Mutating a minibinder against an APC4 WD40 domain-containing protein

A lone tryptophan sat among the strands of the binding site, on a surface rich in phenylalanine, tyrosine and aliphatic side chains. The target was anaphase-promoting complex subunit 4 WD40 domain-containing protein, possibly just one domain of it.

Target sequence: MQHSSYHKKQVRMGLVLSSILLTGDEEELVLFWNKDKVRRYQIPVNRGDIVGRKLVIAGFDNRIRIYDVHSETGLQKVHVFVGHIMNIYNLMVIDDGIFASYSYDGTIRWWNIQVKTCFSFFNVLNV

The binder had 63 residues, with an opening strand that paired with a target strand, followed by two helices.

Starting design: MKQFDVNLDGMTDKDRDKLYDIAVEIAVDELGGVSKKERKKLSKKVRKFADEVLKFALKKKKK

In silico complex, binder last:
Amino acid sequence: MQHSSYHKKQVRMGLVLSSILLTGDEEELVLFWNKDKVRRYQIPVNRGDIVGRKLVIAGFDNRIRIYDVHSETGLQKVHVFVGHIMNIYNLMVIDDGIFASYSYDGTIRWWNIQVKTCFSFFNVLNV
Amino acid sequence: MKQFDVNLDGMTDKDRDKLYDIAVEIAVDELGGVSKKERKKLSKKVRKFADEVLKFALKKKKK
Repeated sequence: MQHSSYHKKQVRMGLVLSSILLTGDEEELVLFWNKDKVRRYQIPVNRGDIVGRKLVIAGFDNRIRIYDVHSETGLQKVHVFVGHIMNIYNLMVIDDGIFASYSYDGTIRWWNIQVKTCFSFFNVLNV
Repeated sequence: MKQFDVNLDGMTDKDRDKLYDIAVEIAVDELGGVSKKERKKLSKKVRKFADEVLKFALKKKKK
């Protein structure tokens, strides 16, 4: 509740990584170390998940972005995953090296984080 | 890249389990193999995600 006051839109994501609180709405992502150290990024957030020190974000442009989260300096963009042709419904980190996403395009896509590729997709018929 | 079509019509619990096993094997192969402990953890995550997707897809299909 207290951290949601930083957001002008409804909060869609709230995650904790190494004592950093990460909150996102459709317009911005906010990182909270403590009451005196807060960083804002103009990064639209629909869904997100964490793997190690990385943040995986689906916005609203059918793309999935991965960032390194540095304990002192904040976010550094690592990669943009392209493949989905409609908005992402949800995503989940499956393993330290893999995440999955489901889109309104009817597909589940399985992504390799290190190689930065989509290695498989399932076409869910009648969706 | 490996592509699979998933047909929701008449999908039994056994069909669902087979699909989940296929997804796990694809992930294990991509990682170059994993320990038994890592495989168990991977399988739980794959099944959780896929189950959520299939439940959503089945709900939409009934409309």

All structures were computed, and each outcome came from how a structure prediction model rated that variant's interface, with nothing measured. Every round built on the current lead, at first the starting design. Residues numbered up to 63 below belong to the binder, and those from 89 onward to the target.

1. The first round put valine in place of Phe49, whose ring reached from the binder's second helix to the target's Leu91, Met92, Ala100, Ser101, Tyr102 and Ile108. The variant ranked far lower and was dropped. Valine kept only Met92, and the binder's Ala23, Leu42 and Lys48 lost contacts too. The short side chain probably left much of the ring's space empty.

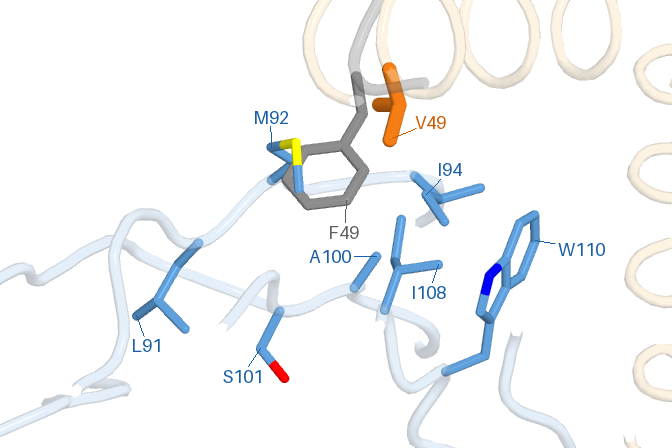
Valine (orange) in place of the binder's Phe49 (gray), with target residues in blue, including Leu91, Met92, Ala100 and Ile108. In every panel, a dashed line is a polar contact in that particular model; the discussion ignores those that don't recur across predictions.

2. Next came isoleucine in place of Phe49, again removing the ring from among Met92, Tyr102 and Ile108. This too ranked far lower than the current lead. Isoleucine met Met92 and Ile94 but missed Ala100, Tyr102 and Ile108, suggesting that hydrophobicity was not enough without the ring's reach and shape.

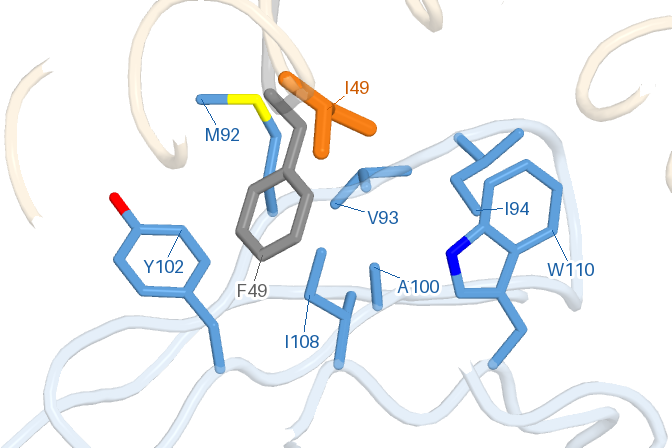
Isoleucine in place of Phe49, with the target's Met92, Ile94, Tyr102 and Ile108.

3. Glutamate in place of Phe49 brought a carboxylate to the same patch around Leu91, Ala100 and Ile108. The design ranked far lower, and the prediction could not place it on the target with confidence. No new contacts could be trusted, but burying a charge among largely nonpolar residues would be expected to cost a good deal.

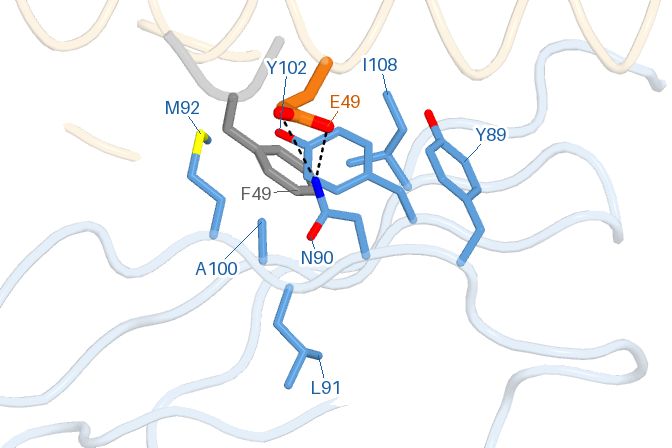
Glutamate in place of Phe49, with the target's Leu91, Met92, Ala100 and Tyr102.

4. One helical turn along, threonine went in place of Val53, which lay against Tyr102 and Ile108. The ranking hardly moved, and valine stayed. Threonine held the same partners, while Phe49 and Glu52 picked up contacts with Asn90. Its similar branched shape probably let it stand in for valine.

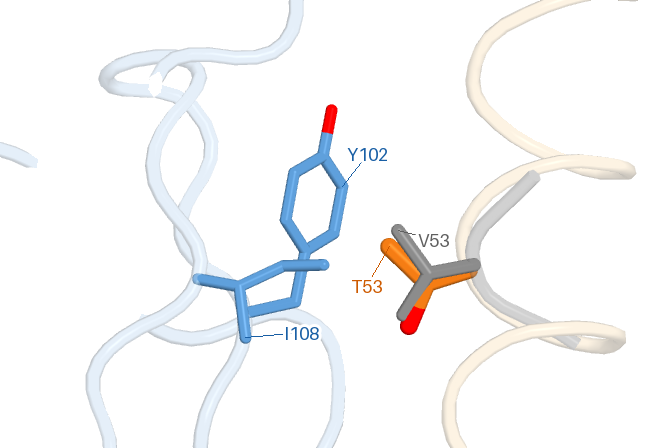
Threonine in place of Val53, beside the target's Tyr102 and Ile108.

5. This round combined phenylalanine in place of Leu42, which touched Ile94, with tyrosine in place of Phe49, in the pocket by Met92 and Tyr102. The pair ranked lower and was not kept. Phe42 spread across Ile94, Asp95 and Ile98. Tyr49 retained most of the old packing and hydrogen-bonded to Asn90 and the backbone of Tyr102. Accommodating the hydroxyl may have cost more than those bonds returned, though the bulkier residue at 42 could also have been responsible.

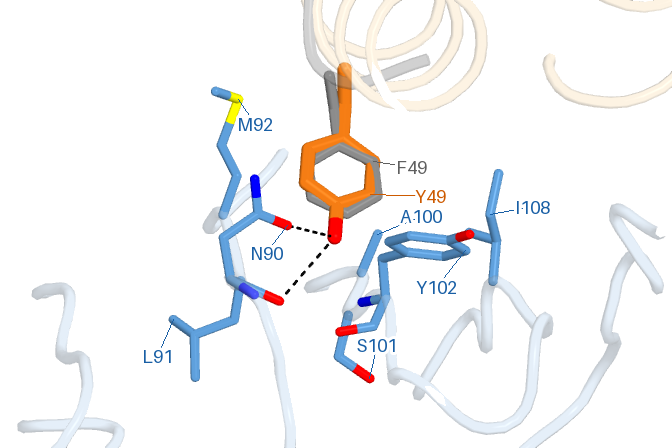
Tyrosine in place of Phe49, with the target's Asn90, Met92, Tyr102 and Ile108.

6. Proline in place of Met1 was paired with arginine in place of Glu38. The methionine had rested along Cys118 through Phe121, whereas the glutamate, on the second helix, had no consistent partner. The design ranked higher and became the current lead, carrying both mutations forward. Pro1 still lay against Cys118, Phe119 and Phe121, and Arg38 formed a salt bridge with Asp95. Reversing a negative charge near that aspartate offered a plausible explanation, but neither mutation was tested alone.

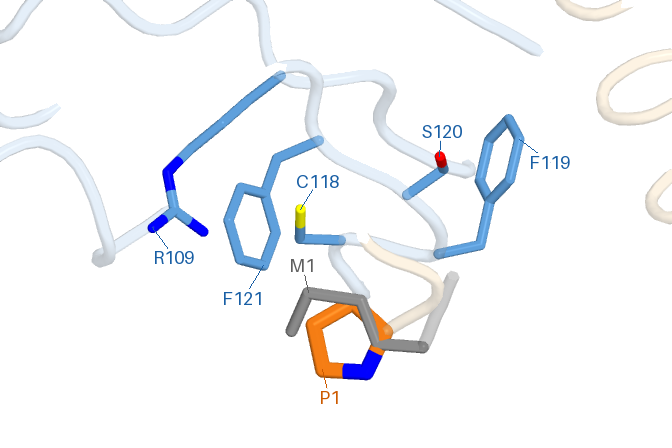
Proline in place of Met1, with the target's Cys118, Phe119, Ser120 and Phe121.

7. Glutamate was tried in place of Phe56, which leaned on a cluster of target tyrosines, Tyr89, Tyr102 and Tyr104. It ranked about level with the current lead, which stood. Glu56 touched only Tyr89, while Phe49 and Glu52 gained contacts with Asn90. The ring's aromatic packing apparently mattered less than its extent suggested.

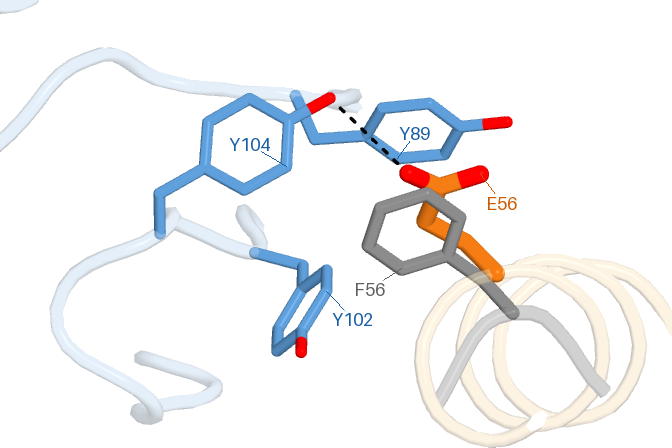
Glutamate in place of Phe56, near the target's Tyr89, Tyr102 and Tyr104.

8. Glutamate in place of Phe56 returned at the tyrosine cluster, now with glutamate in place of Lys48, a neighbor of Met92. Again the rank was essentially unchanged, and neither was adopted. Glu48 still touched Met92, presumably through the aliphatic stem it shares with lysine. Glu56 hydrogen-bonded to Tyr89, and the binder's Asn7 and Asp9 to Asn126, with no evident net benefit.

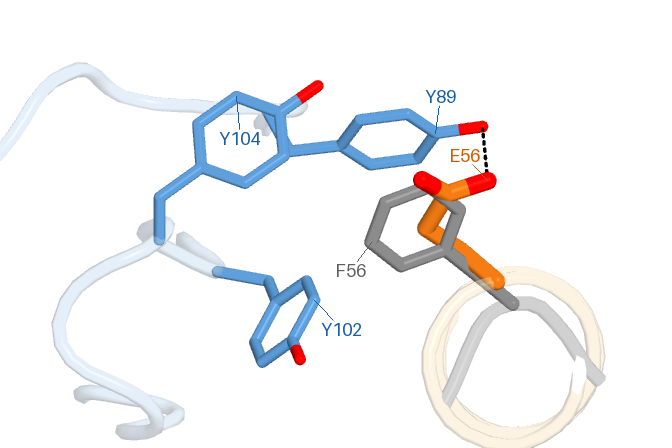
Glutamate in place of Phe56, shown with the target tyrosines Tyr89, Tyr102 and Tyr104.

9. Histidine in place of Phe49 set a smaller, polar ring in the pocket lined by Leu91, Ala100, Tyr102 and Ile108. It ranked far below the current lead. His49 hydrogen-bonded to Tyr102 and Trp110 and touched Met92 and Ile94, but gave up Leu91, Ala100, Ser101 and Ile108. On the first helix, Leu19 and Ala23 came away from Phe122. Polar bonds seemed a poor exchange for the lost packing.

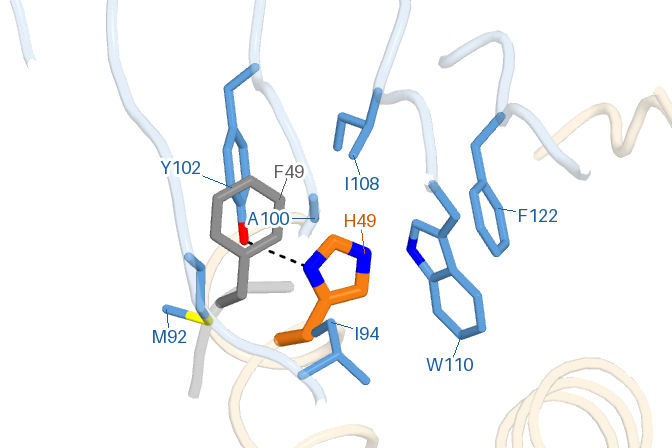
Histidine in place of Phe49, with the target's Met92, Ile94, Tyr102 and Trp110.

10. Near the binder's C terminus, glutamine went in place of Lys60, which only grazed Tyr104. The result was a near tie, so lysine remained. Gln60 found no lasting partner, and there had probably been little at this position to lose.

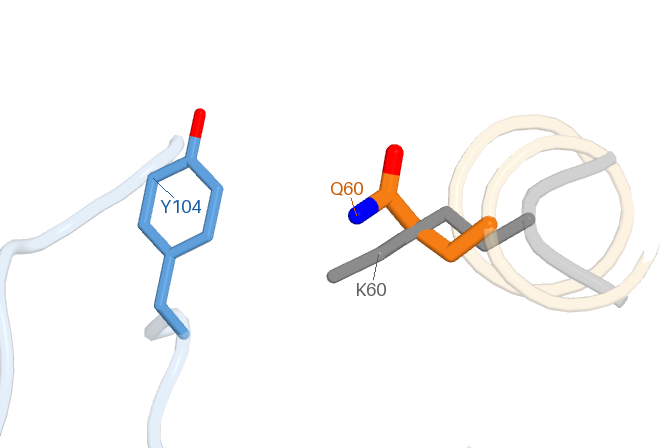
Glutamine in place of Lys60, with the target's Tyr104.

11. Isoleucine in place of Leu42 moved the branch point of a side chain resting on Ile94 and Asp95. The variant ranked much the same and was left behind. Ile42 kept only Asp95, while Lys45 hydrogen-bonded to the backbone of Val93 and Glu52 to Asn90. Either the Ile94 contact was worth little or those bonds made up for it.

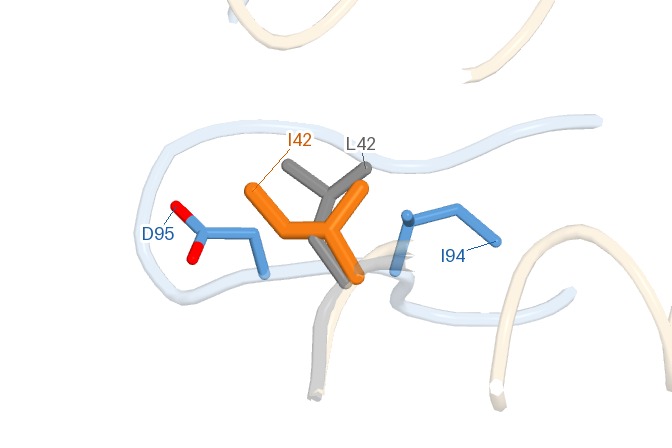
Isoleucine in place of Leu42, beside the target's Ile94 and Asp95.

12. Threonine in place of Val6 came with methionine in place of Phe49. Val6 had touched Phe122 and made backbone hydrogen bonds with Asn123 and Leu125, while Phe49 occupied its usual pocket. Together they ranked far lower. Thr6 kept only the bond to Asn123. Met49 reached much of the pocket, plus Ile94 and Trp110, but missed Leu91 and Ser101. A loosened strand, a flexible chain replacing a rigid ring, or both could have caused the fall.

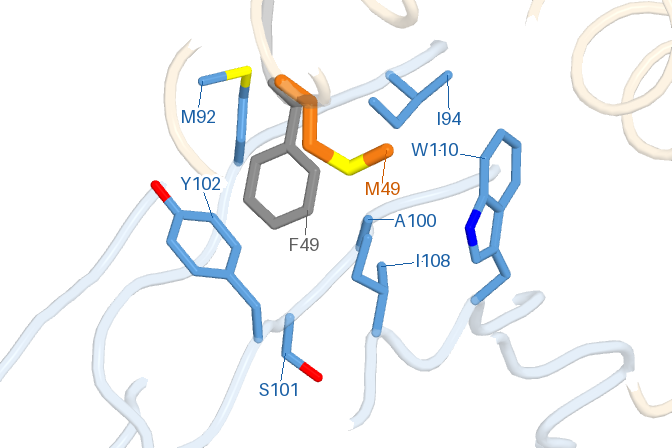
Methionine in place of Phe49, with the target's Met92, Ala100, Tyr102, Ile108 and Trp110.

13. Serine in place of Glu52 shortened a side chain that had only brushed Asn90 and Met92. The rank held steady, and the current lead was retained. Ser52 made no persistent contact, which suggested that the hydrogen bond from Glu52 to Asn90 seen in some variants was dispensable.

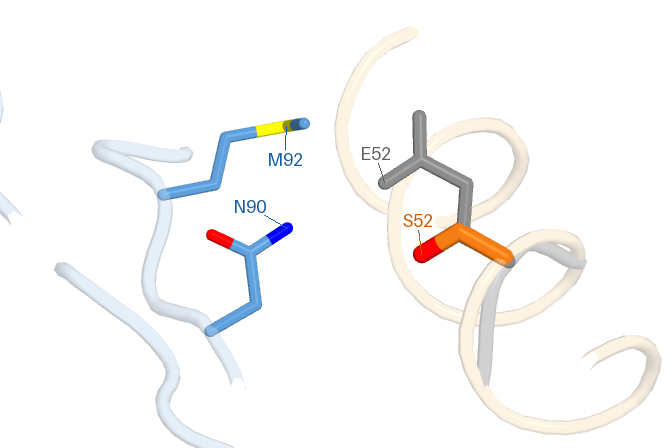
Serine in place of Glu52, near the target's Asn90 and Met92.

14. Aspartate went in place of Ile26, which lay against Phe119 and Phe122 from the first helix, and also in place of the lightly engaged Glu52. This design ranked roughly even with the current lead and was not taken forward. Asp26 lost Phe122, kept Phe119 and hydrogen-bonded to Ser120, which in turn lost its bond to the backbone of Lys2. Asp52 had no regular partner. The nearby serine may have made a charge at 26 tolerable.

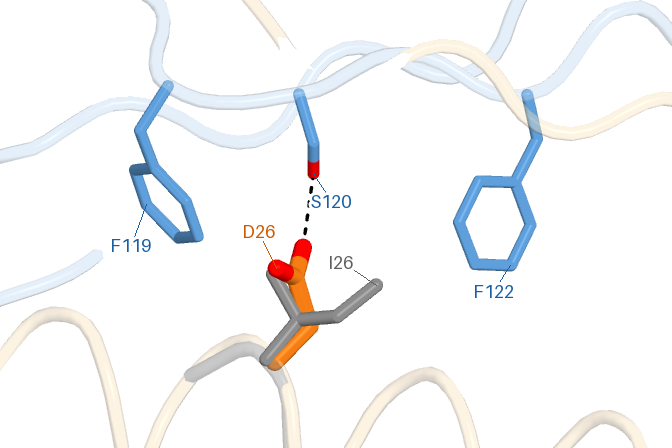
Aspartate in place of Ile26, with the target's Phe119, Ser120 and Phe122.

15. This round put tryptophan in place of Glu30 and histidine in place of Arg38. Glu30 had hydrogen-bonded to Asn112 and touched Phe119, and Arg38 had held the salt bridge to Asp95. The combination ranked far lower and was discarded. Trp30 kept both neighbors but lost the hydrogen bond, and His38 met Asp95 through a hydrogen bond without the charge pairing. Either polar loss, or the indole's bulk, might have been to blame. Bonds from Asn7 and Asp9 to Asn126 reappeared without rescuing the design.

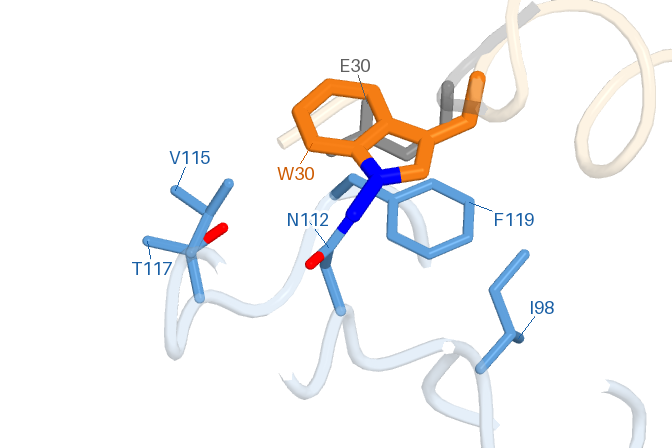
Tryptophan in place of Glu30, with the target's Ile98, Asn112, Thr117 and Phe119.

16. Methionine was put in place of Lys2, whose backbone hydrogen-bonded to Phe119, Ser120 and Phe121. It made no appreciable difference to the ranking, and lysine stayed. Met2 preserved all those bonds, as would be expected of a position that engaged the target through its main chain.

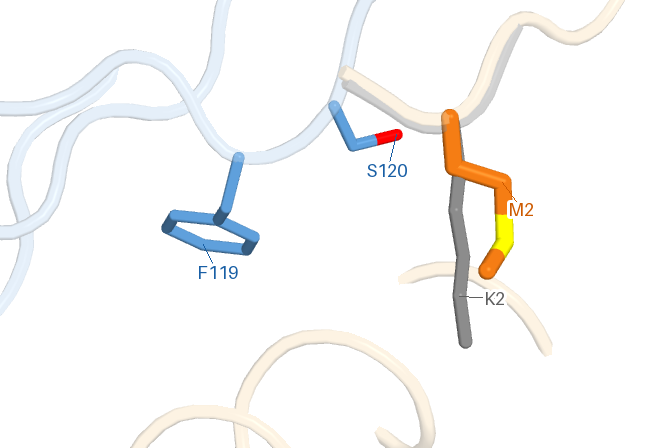
Methionine in place of Lys2, beside the target's Phe119 and Ser120.

17. Serine in place of Ala27 added a hydroxyl where the first helix skimmed Ile98 and Phe119. The variant ranked alongside the current lead without displacing it. Ser27 made only glancing contact with those residues and Trp110, while Ile22 settled against Phe122. The change was probably too small to disturb so loose a contact.

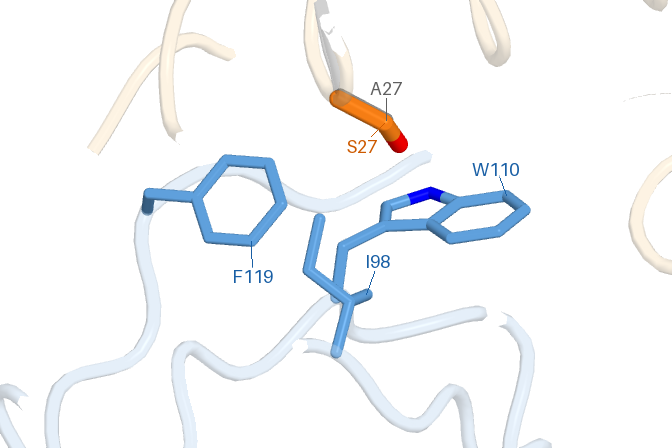
Serine in place of Ala27, with the target's Ile98, Trp110 and Phe119.

18. Methionine in place of Leu19 altered a first-helix side chain that rested on Phe122. This ranked higher and took over as the current lead. Met19 had the same partner, and the differences lay elsewhere: Leu8 reached Val127, Asn7 and Asp9 hydrogen-bonded to Asn126, and Ile26 left Phe122. The more flexible side chain may have let the binder's strand and loop settle against the target's tail. The contacts did not fully explain the gain, however, since the Asn126 bonds had also formed in rounds 8 and 15.

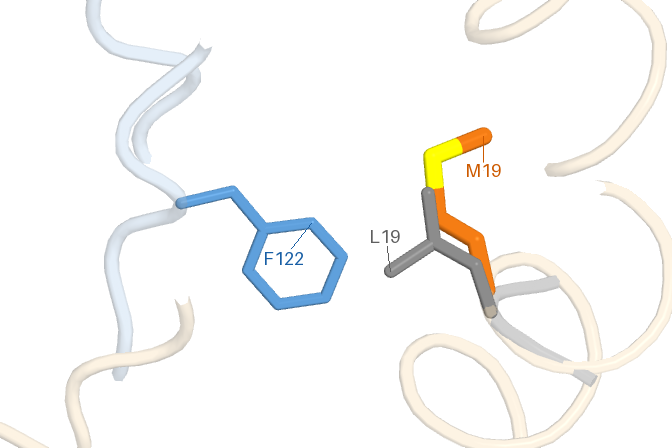
Methionine in place of Leu19, beside the target's Phe122.

19. Asparagine in place of Asp5 was combined with methionine in place of Phe56. Asp5 had hydrogen-bonded to Asn123 and touched Leu125, and Phe56 lay on the tyrosine cluster. The ranking stayed about where it was, so neither was kept. Asn5 reproduced the aspartate's contacts, suggesting that the charge was unnecessary. Met56 retained only Tyr89, much as glutamate had.

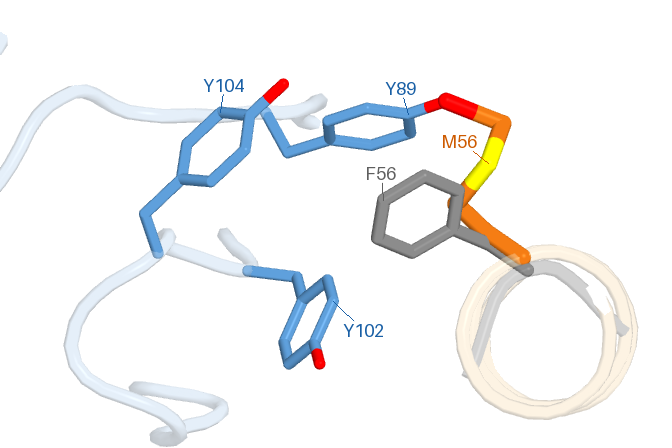
Methionine in place of Phe56, with the target's Tyr89, Tyr102 and Tyr104.

The best design overall came from round 18, with proline in place of Met1, methionine in place of Leu19 and arginine in place of Glu38. It ranked far higher than the starting design, and its interface was predicted with confidence.

Final design: PKQFDVNLDGMTDKDRDKMYDIAVEIAVDELGGVSKKRRKKLSKKVRKFADEVLKFALKKKKK

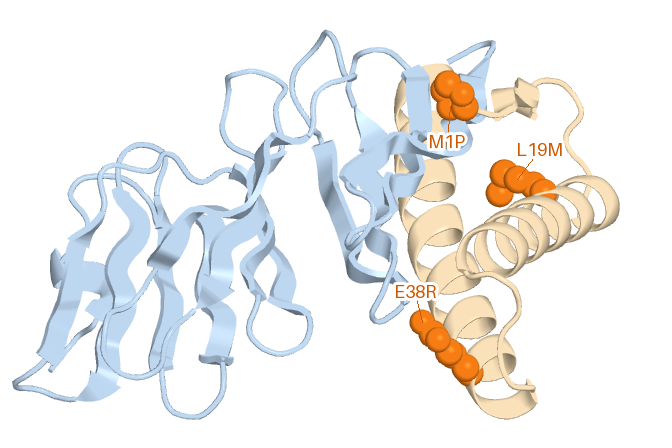
The whole final complex, with the target pale blue, the binder pale orange, and the side chains of Pro1, Met19 and Arg38 as orange spheres.

Most clearly, the predictions favored phenylalanine at binder position 49, a large, flat, nonpolar ring among the target's Leu91, Met92, Ala100, Ser101, Tyr102 and Ile108. Valine, isoleucine, glutamate and histidine each ranked far lower there, and tyrosine and methionine appeared only in double mutants that also fell. The other apparent foundation was backbone pairing between the binder's opening strand and the target from Phe119 to Leu125, with the nonpolar Phe4 and Val6 against Phe122.

Around that core, the predictions preferred methionine to leucine at 19, also against Phe122. They favored arginine at 38, facing Asp95, together with proline at 1, and were consistent with keeping a hydrogen-bonding partner for Asn112 at 30. Positions 2, 5, 26, 27, 48, 52, 53, 56 and 60 tolerated the mutations tried, as 42 did isoleucine. For predicted binding, the changes to avoid were shrinking the ring at 49 or making it polar, even in return for hydrogen bonds, and giving up Glu30 and Arg38 together.